# Nanobody variants against the Pan1 EH domain

The target was the EH domain of actin cytoskeleton-regulatory complex protein pan1 from Aspergillus clavatus.

Target sequence: DQAKFEQLFKSAVGDSQTIDGGKAKELLLRSRLPGSELSKIWILSDTTKSGQLFFPEFALAMYLCNLRITGRELPPSLPEKIKNEVSSM

Starting nanobody, numbered sequentially along the chain: QVQLQESGGGLVQPGGSLRLSCAASGRTDNVLADSWFRQAPGKEREFVATASWFLRVTFYADSVQGRFTVSRDNAKNTVYLQMNSLKPEDTAVYYCAIFILTPDLGIEVYWGQGTQVTVSS

Here is the predicted structure of the unmutated complex.
């Protein structure tokens, strides 16, 4: 399943291999979460502090959106279990 | 478009088991996550479980941890909630939801109609 998601990601971003901050904001707004929530998701997802999302950070952003949409609170920092899953990507 | 059909609810005695199904029809490629919620009469809808297939992690509400398990049958496009050691406080309408990643990297969320679970002597 991760391989299919990675292929979809690469197809969508093309040669850039990343989602820049402007595109990321556009995608996150589709979740219909409040802007304050999206800011928190962005901060947690941009683990490289590069201002853009590679595939692992995109996966994390989607997970955090899912977490909020399902009514769970965002963690103040990423749990080690989540860091490990992202790093294995 | 995606349509969800929940099934498997019913009346069961305390300590019993049920398995809920959430069958998806339509285009269900790239399912990011499957979630289960429940709503008891007079209460707000509460989270039960989420399986994030994207990150291969599953989370459960504290009240069901160790008793409920989420699984998926990809061939049938169906996700399950196995509920064991049921208690009267598990009585509720159970809803499934699926999160789908679109080709343009958006998220689409689809909700089921719910299935009643009643745990009573």
């Amino acid at each position: 399943d991760q391989a299919k998601f990675e292929q979809l990601f690469k197809s969508a971003v093309g040669d850039s291999q990343t989602i820049d901050g402007g595109k990321a904001k556009e995608l996150l707004l589709r979740s219909r979460l409040p802007g304050s929530e999206l800011s928190k998701i962005w901060i947690l997802s941009d683990t490289t502090k590069s201002g853009q999302l590679f595939f692992p950070e995109f996966a994390l952003a989607m997970y955090l959106c899912n977490l909020r949409i399902t009514g769970r609170e965002l963690p103040p920092s990423l749990p080690e279990k989540i860091k490990n899953e992202v790093s294995s990507m | 478009q995606v349509q969800l059909q929940e099934s498997g609810g019913g009346l069961v005695q305390p300590g019993g088991s049920l398995r809920l199904s959430c069958a998806a029809s339509g285009r269900t490629d790239n399912v990011l996550a499957d979630s289960w919620f429940r709503q008891a009469p007079g209460k707000e809808r509460e989270f039960v479980a989420t399986a994030s297939w994207f990150l291969r992690v599953t989370f459960y509400a504290d009240s069901v941890q160790g008793r409920f398990t989420v699984s998926r049958d990809n061939a049938k496009n169906t996700v399950y909630l196995q509920m064991n050691s049921l208690k009267p406080e598990d009585t509720a309408v159970y809803y499934c939801a699926i999160f789908i990643l679109t080709p343009d990297l958006g998220i689409e969320v689809y909700w089921g109609q719910g299935t009643q679970v009643t745990v009573s002597s």

All structures and binding outcomes here were computed rather than measured.

## 1. Thr50→Gln and Ser52→Arg

Together, Thr50→Gln and Ser52→Arg in CDR2 were likely a setback for predicted binding. In the starting design, Thr50 grazed the target's Asn66 and Thr70, and Ser52 grazed its Tyr63. The variant had no reliable pose. Longer side chains may have crowded this helix, though neither edit could be blamed individually.

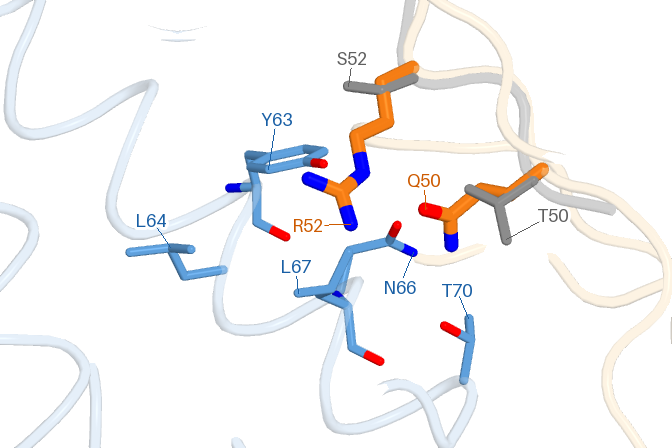
Thr50→Gln and Ser52→Arg overlaid on the earlier pose near target Tyr63, Asn66 and Thr70, with old side chains gray, new ones orange and target residues blue. Only one of the repeated predictions is pictured each time, with dashes for its possible hydrogen bonds; a bond that most other predictions lack is treated as absent in the text.

## 2. Leu105→Ile

With Leu105→Ile in CDR3, predicted binding diminished. Leu105 sat in a hydrophobic pocket formed by the target's Leu8, Phe9, Ala12, Ile19, Leu27 and Phe58. Isoleucine is the same size but branches nearer the backbone, and it gave no dependable complex, suggesting that the pocket was sensitive to shape. The starting design remained the current lead.

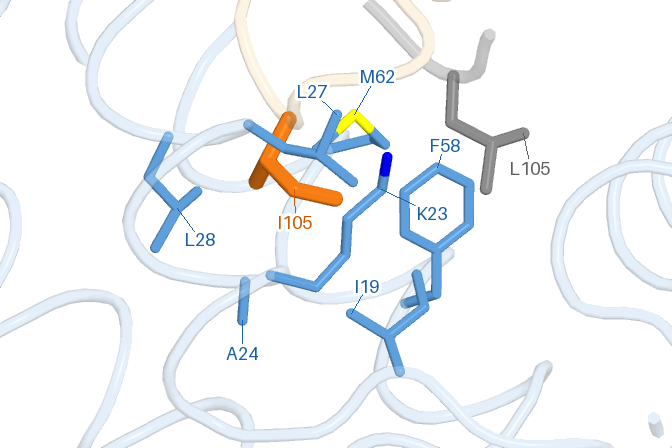
Leu105→Ile overlaid on the earlier pose, with target Ile19, Leu27 and Phe58.

## 3. Phe54→Ile

Phe54→Ile in CDR2 left the binder's predicted hold on the target much tighter. Phe54 had lain against the target's Phe5, Phe55, Phe58, Ala59 and Met62, with a backbone hydrogen bond to Gln2. Isoleucine kept all of these except Phe58, and the binder's Leu55 picked up target Leu60. A smaller hydrophobic side chain perhaps let the loop settle more comfortably. This variant became the current lead.

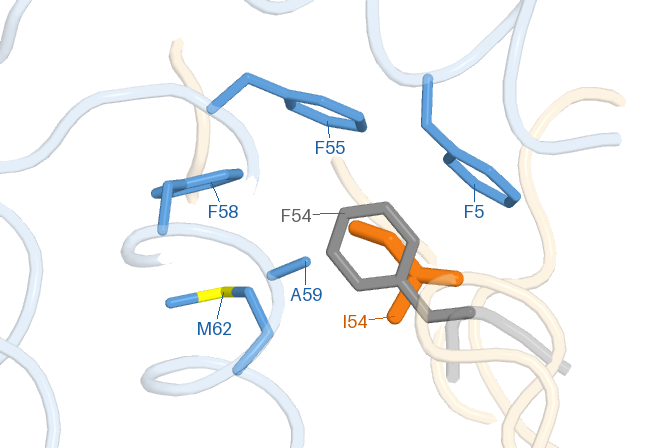
Phe54→Ile among target Phe5, Phe55, Phe58, Ala59 and Met62.

## 4. Leu55→Lys

For Leu55→Lys in CDR2, binding was expected to fall sharply. Leu55 covered the target's Ala59, Leu60, Tyr63 and Ile82, whereas the lysine variant could not be placed with confidence. Bringing a charge onto this largely nonpolar patch probably cost more in lost hydration than it could recover.

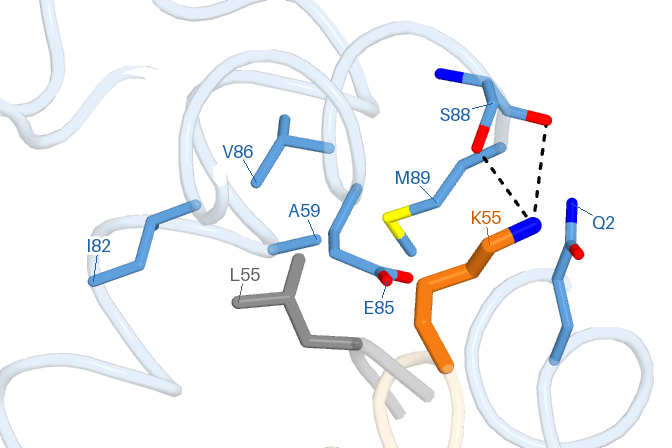
Leu55→Lys with target Ala59, Ile82, Glu85 and Val86.

## 5. Val57→Arg

Val57→Arg in CDR2 was likely a major setback for predicted binding. Valine rested against the target's Lys81, Ile82 and Glu85. Arginine might in principle have paired with Glu85, but no convincing pose emerged. Repulsion from Lys81, or a poorer fit against Ile82, could explain this.

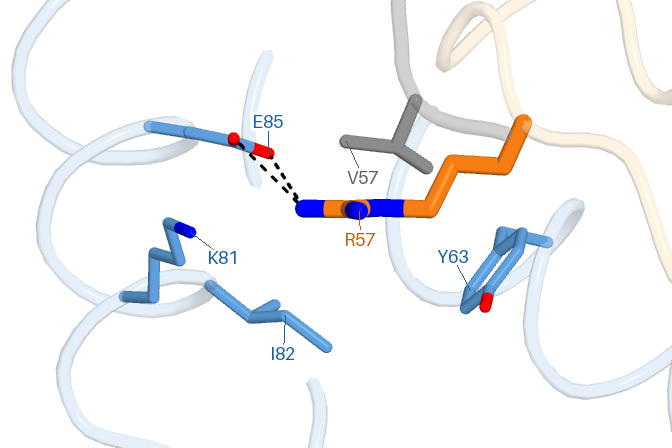
Val57→Arg beside target Lys81, Ile82 and Glu85.

## 6. Leu101→Ile

With Leu101→Ile in CDR3, predicted binding weakened. Isoleucine retained leucine's contacts with the target's Leu8 and Phe58 and added Phe5, while binder Ser52 gained target Tyr63. However, the binder's Leu55 lost target Ile82, and its Arg56 lost a hydrogen bond to target Gln2. The altered branching may have shifted the binder at CDR2's expense.

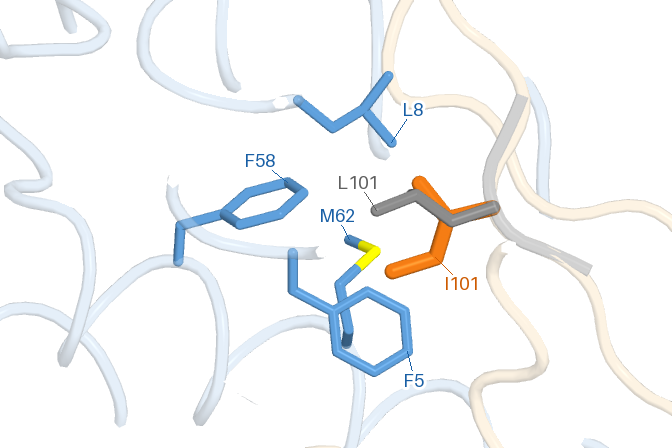
Leu101→Ile beside target Phe5, Leu8, Phe58 and Met62.

## 7. Ile54→Met and Leu55→Lys

Ile54→Met with Leu55→Lys left the predicted hold far looser than in the current lead. These CDR2 neighbors had covered the hydrophobic surface from target Phe5 and Phe55 across to Tyr63 and Ile82, and the variant had no trustworthy pose. Lys55 had done similar damage alone, so little could be learned about methionine.

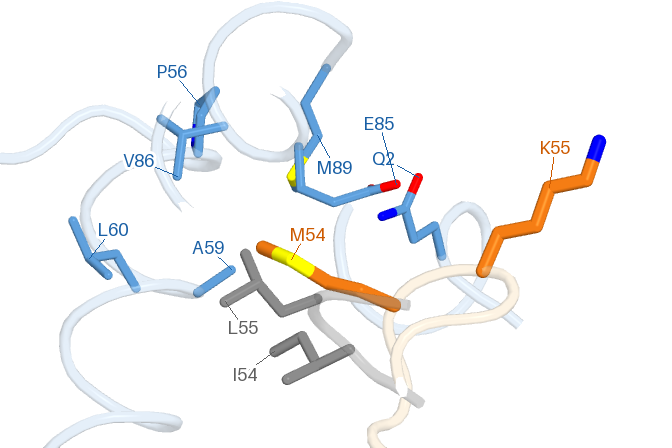
Ile54→Met and Leu55→Lys overlaid on the earlier pose, with target Ala59, Leu60 and Glu85.

## 8. Leu101→Ser

For Leu101→Ser, the model expected binding to drop steeply. Leucine had shielded the target's Leu8 and Phe58, and with serine the binder's placement became uncertain. A short polar side chain would presumably leave that surface uncovered, which fits the milder penalty for isoleucine here.

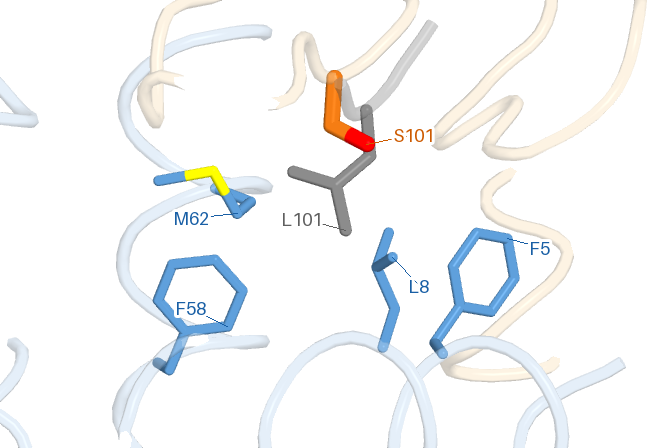
Leu101→Ser overlaid on the earlier pose, near target Phe5, Leu8 and Phe58.

## 9. Leu55→Arg and Asp104→Thr

The combination of Leu55→Arg and Asp104→Thr was likely a large step backward in predicted binding. Asp104, in CDR3, had held the target's Arg30 through a salt bridge and a backbone hydrogen bond. Threonine could not supply that charge, while arginine again put a cation on Leu55's nonpolar patch. Either might account for the lack of a reliable complex.

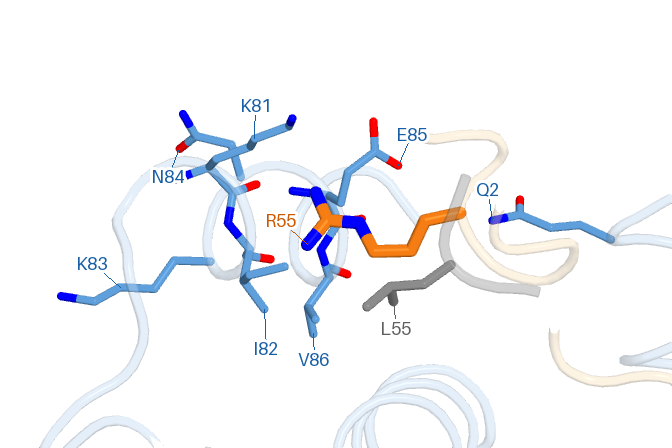
Leu55→Arg overlaid on the earlier pose, near target Ile82, Glu85 and Val86.

## 10. Val57→Leu and Leu105→Val

With Val57→Leu and Leu105→Val, predicted binding was greatly diminished. Val57 had contacted the target's Lys81, Ile82 and Glu85, and Leu105 had filled the pocket around its Phe9, Leu27 and Phe58. No credible pose remained. Val105 was the stronger suspect, being shorter than leucine and branched like the earlier isoleucine, but this variant could not separate the edits.

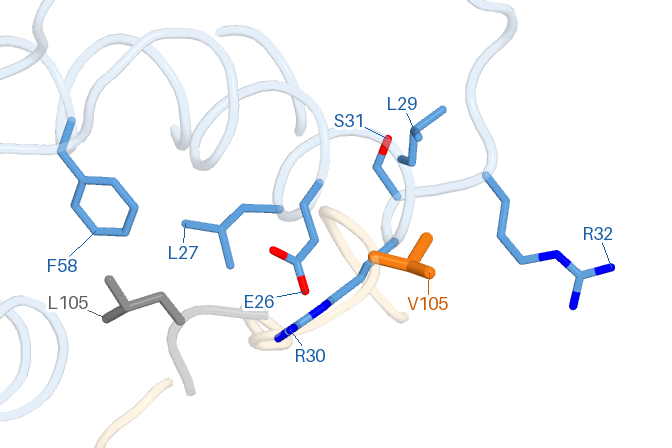
Leu105→Val overlaid on the earlier pose, with target Leu27, Arg30 and Phe58.

## 11. Ile54→Tyr

Ile54→Tyr left the modelled grip much looser. Isoleucine fitted among the target's Phe5, Phe55, Ala59 and Met62, but tyrosine yielded no well-defined binding mode. It restored the aromatic bulk of the original phenylalanine and added a hydroxyl, probably an awkward group to bury there.

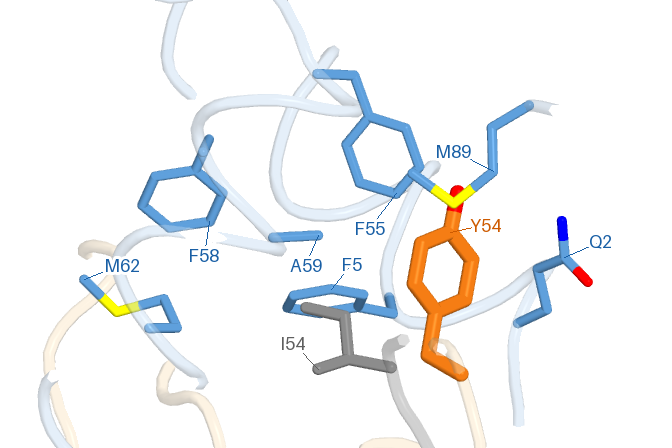
Ile54→Tyr among target Phe5, Phe55, Phe58, Ala59 and Met62.

## 12. Thr102→Asp

For Thr102→Asp in CDR3, binding was expected to fall substantially. Threonine only brushed the target's Leu8, yet the aspartate variant could not be positioned reliably. So slight a contact did not explain the result, although a change in the loop's shape was conceivable.

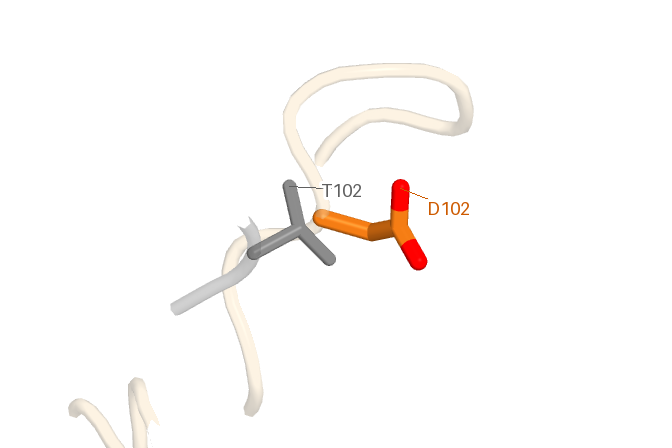
Thr102→Asp overlaid on the earlier pose, with no target residue close enough to draw.

## 13. Trp53→Asp and Ile107→Phe

Trp53→Asp with Ile107→Phe was likely a serious setback for modelled binding. Trp53, in CDR2, lay at the fringe of the target's Gln2 and Phe5, while Ile107, in CDR3, leaned on its Met62. The variant gave no dependable pose. Losing the tryptophan might have unsettled CDR2, or the new ring might have been too bulky.

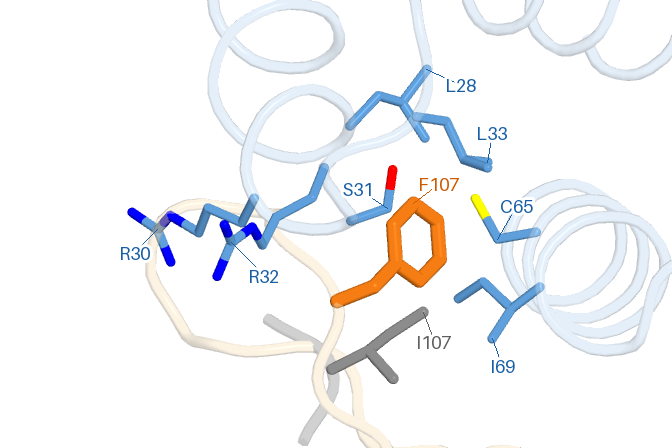
Ile107→Phe overlaid on the earlier pose, near target Leu28, Cys65 and Ile69.

## 14. Val57→Trp and Asp104→Gly

With Val57→Trp and Asp104→Gly, predicted binding declined sharply. Tryptophan put a large ring where valine had met the target's Lys81, Ile82 and Glu85. Glycine removed the charge that paired with target Arg30 and may have made CDR3 more flexible. With no convincing complex to inspect, the cause stayed unresolved.

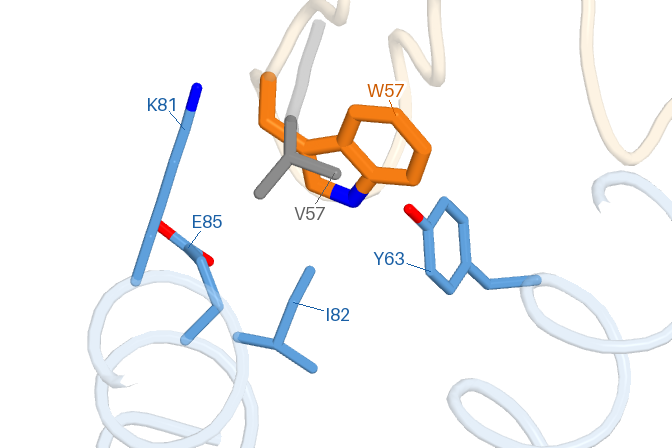
Val57→Trp overlaid on the earlier pose, beside target Lys81, Ile82 and Glu85.

## 15. Ala33→Ser and Val57→Leu

Ala33→Ser with Val57→Leu left the predicted hold tighter. In CDR1, Ala33 had only skimmed the target's Asn66, whereas the serine hydroxyl hydrogen-bonded to it. Leu57 kept valine's contacts with target Lys81, Ile82 and Glu85. Elsewhere, binder Leu32 gained target Met62 and binder Trp111 gained target Thr70, although Leu55 lost target Leu60 and Ile82, and Arg56 lost its bond to target Gln2.

Neither edit could be credited alone, and both were carried into the current lead. Leucine's acceptability here added to the suspicion against Val105 in variant 10.

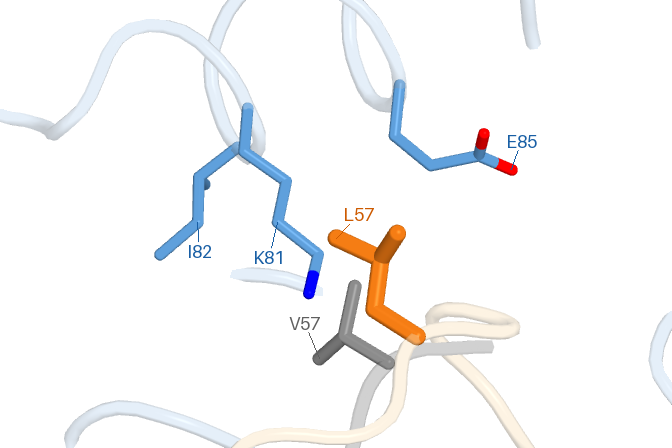
Val57→Leu against target Lys81, Ile82 and Glu85.

## 16. Leu55→Phe

For Leu55→Phe, the model expected binding to fall. Leu55 now touched the target's Ala59, Tyr63 and Glu85, and phenylalanine extended that footprint to Leu60, Ile82, Val86 and Met89. Meanwhile, the binder's framework Arg72 lost its salt bridge to target Asp1, and its Trp111 left target Thr70. The ring may have gained local packing by displacing the rest of the binder.

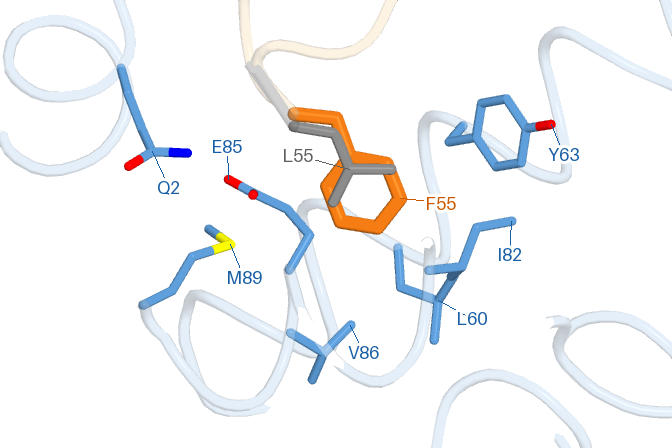
Leu55→Phe with target Leu60, Tyr63, Ile82, Val86 and Met89.

## 17. Leu32→Gln

Leu32→Gln in CDR1 was likely an improvement in predicted binding. Leucine had contacted the target's Phe5 and Met62. Glutamine kept Phe5, gave up Met62 and hydrogen-bonded to target Asn66, while binder Ser33 lost its own bond to that residue. The binder's Ile54, Leu55 and Ile107 gained target Met62, Leu60 and Ile69 respectively, whereas its Phe99 lost Ile69 and its Leu101 lost Phe5.

Glutamine plausibly suited this boundary between nonpolar and polar surface, since it can both pack and hydrogen-bond. The edit was kept.

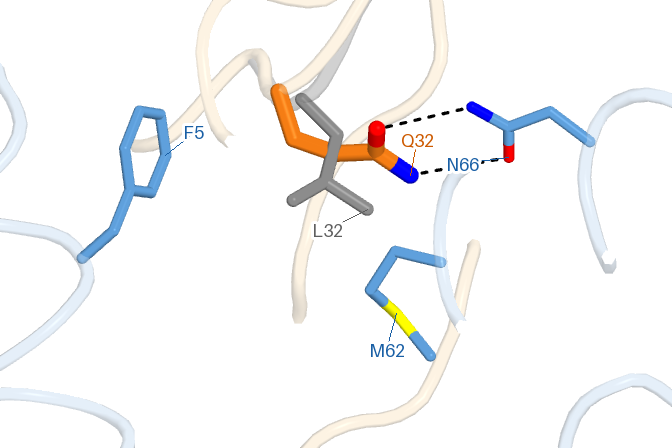
Leu32→Gln with target Phe5, Met62 and Asn66.

## The final design

Variant 17 was the best overall, carrying Leu32→Gln, Ala33→Ser, Phe54→Ile and Val57→Leu. Its interface was modelled with confidence, and its predicted binding was far better than the starting design's.

Final sequence: QVQLQESGGGLVQPGGSLRLSCAASGRTDNVQSDSWFRQAPGKEREFVATASWILRLTFYADSVQGRFTVSRDNAKNTVYLQMNSLKPEDTAVYYCAIFILTPDLGIEVYWGQGTQVTVSS

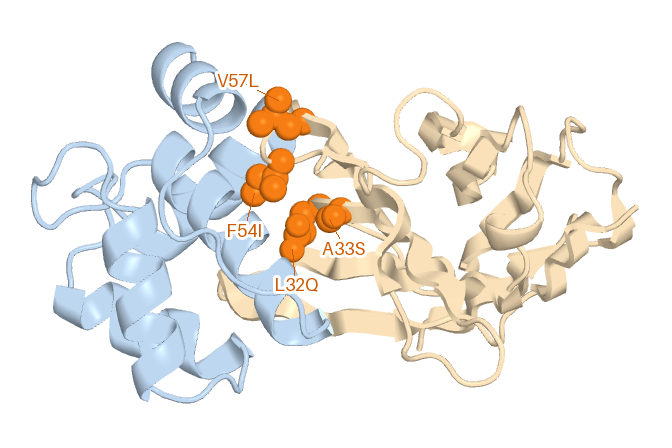
The final complex, with the target pale blue, the binder pale orange and side chains that differ from the start as orange spheres.

## What the predictions favor for this target

The predictions favored well-fitted aliphatic side chains at the center of the interface. In CDR2, binder Ile54 suited the patch around target Phe5, Phe55 and Met62, Leu55 covered Ala59, Leu60 and Tyr63, and Leu57 lay against Lys81, Ile82 and Glu85. In CDR3, leucine was preferred at 101, against target Leu8 and Phe58, and at 105, in the pocket lined by Phe9, Ala12 and Leu27. Binder Phe99 and Ile107 extended the packing along the target helix from Met62 to Thr70.

Polar partners surrounded this core. Binder Gln32 was favored beside target Asn66, and the final model paired binder Asp104 with target Arg30, Arg56 with target Glu85, and framework Arg72 with target Asp1. None of those salt bridges was tested by a single edit.

The predictions argued against aromatic rings at binder positions 54 and 55, positive charge at 55 and 57, isoleucine at 101 or 105, serine at 101 and aspartate at 102. They favored a side chain that fitted without disturbing the rest of the interface over one that simply touched more of the target.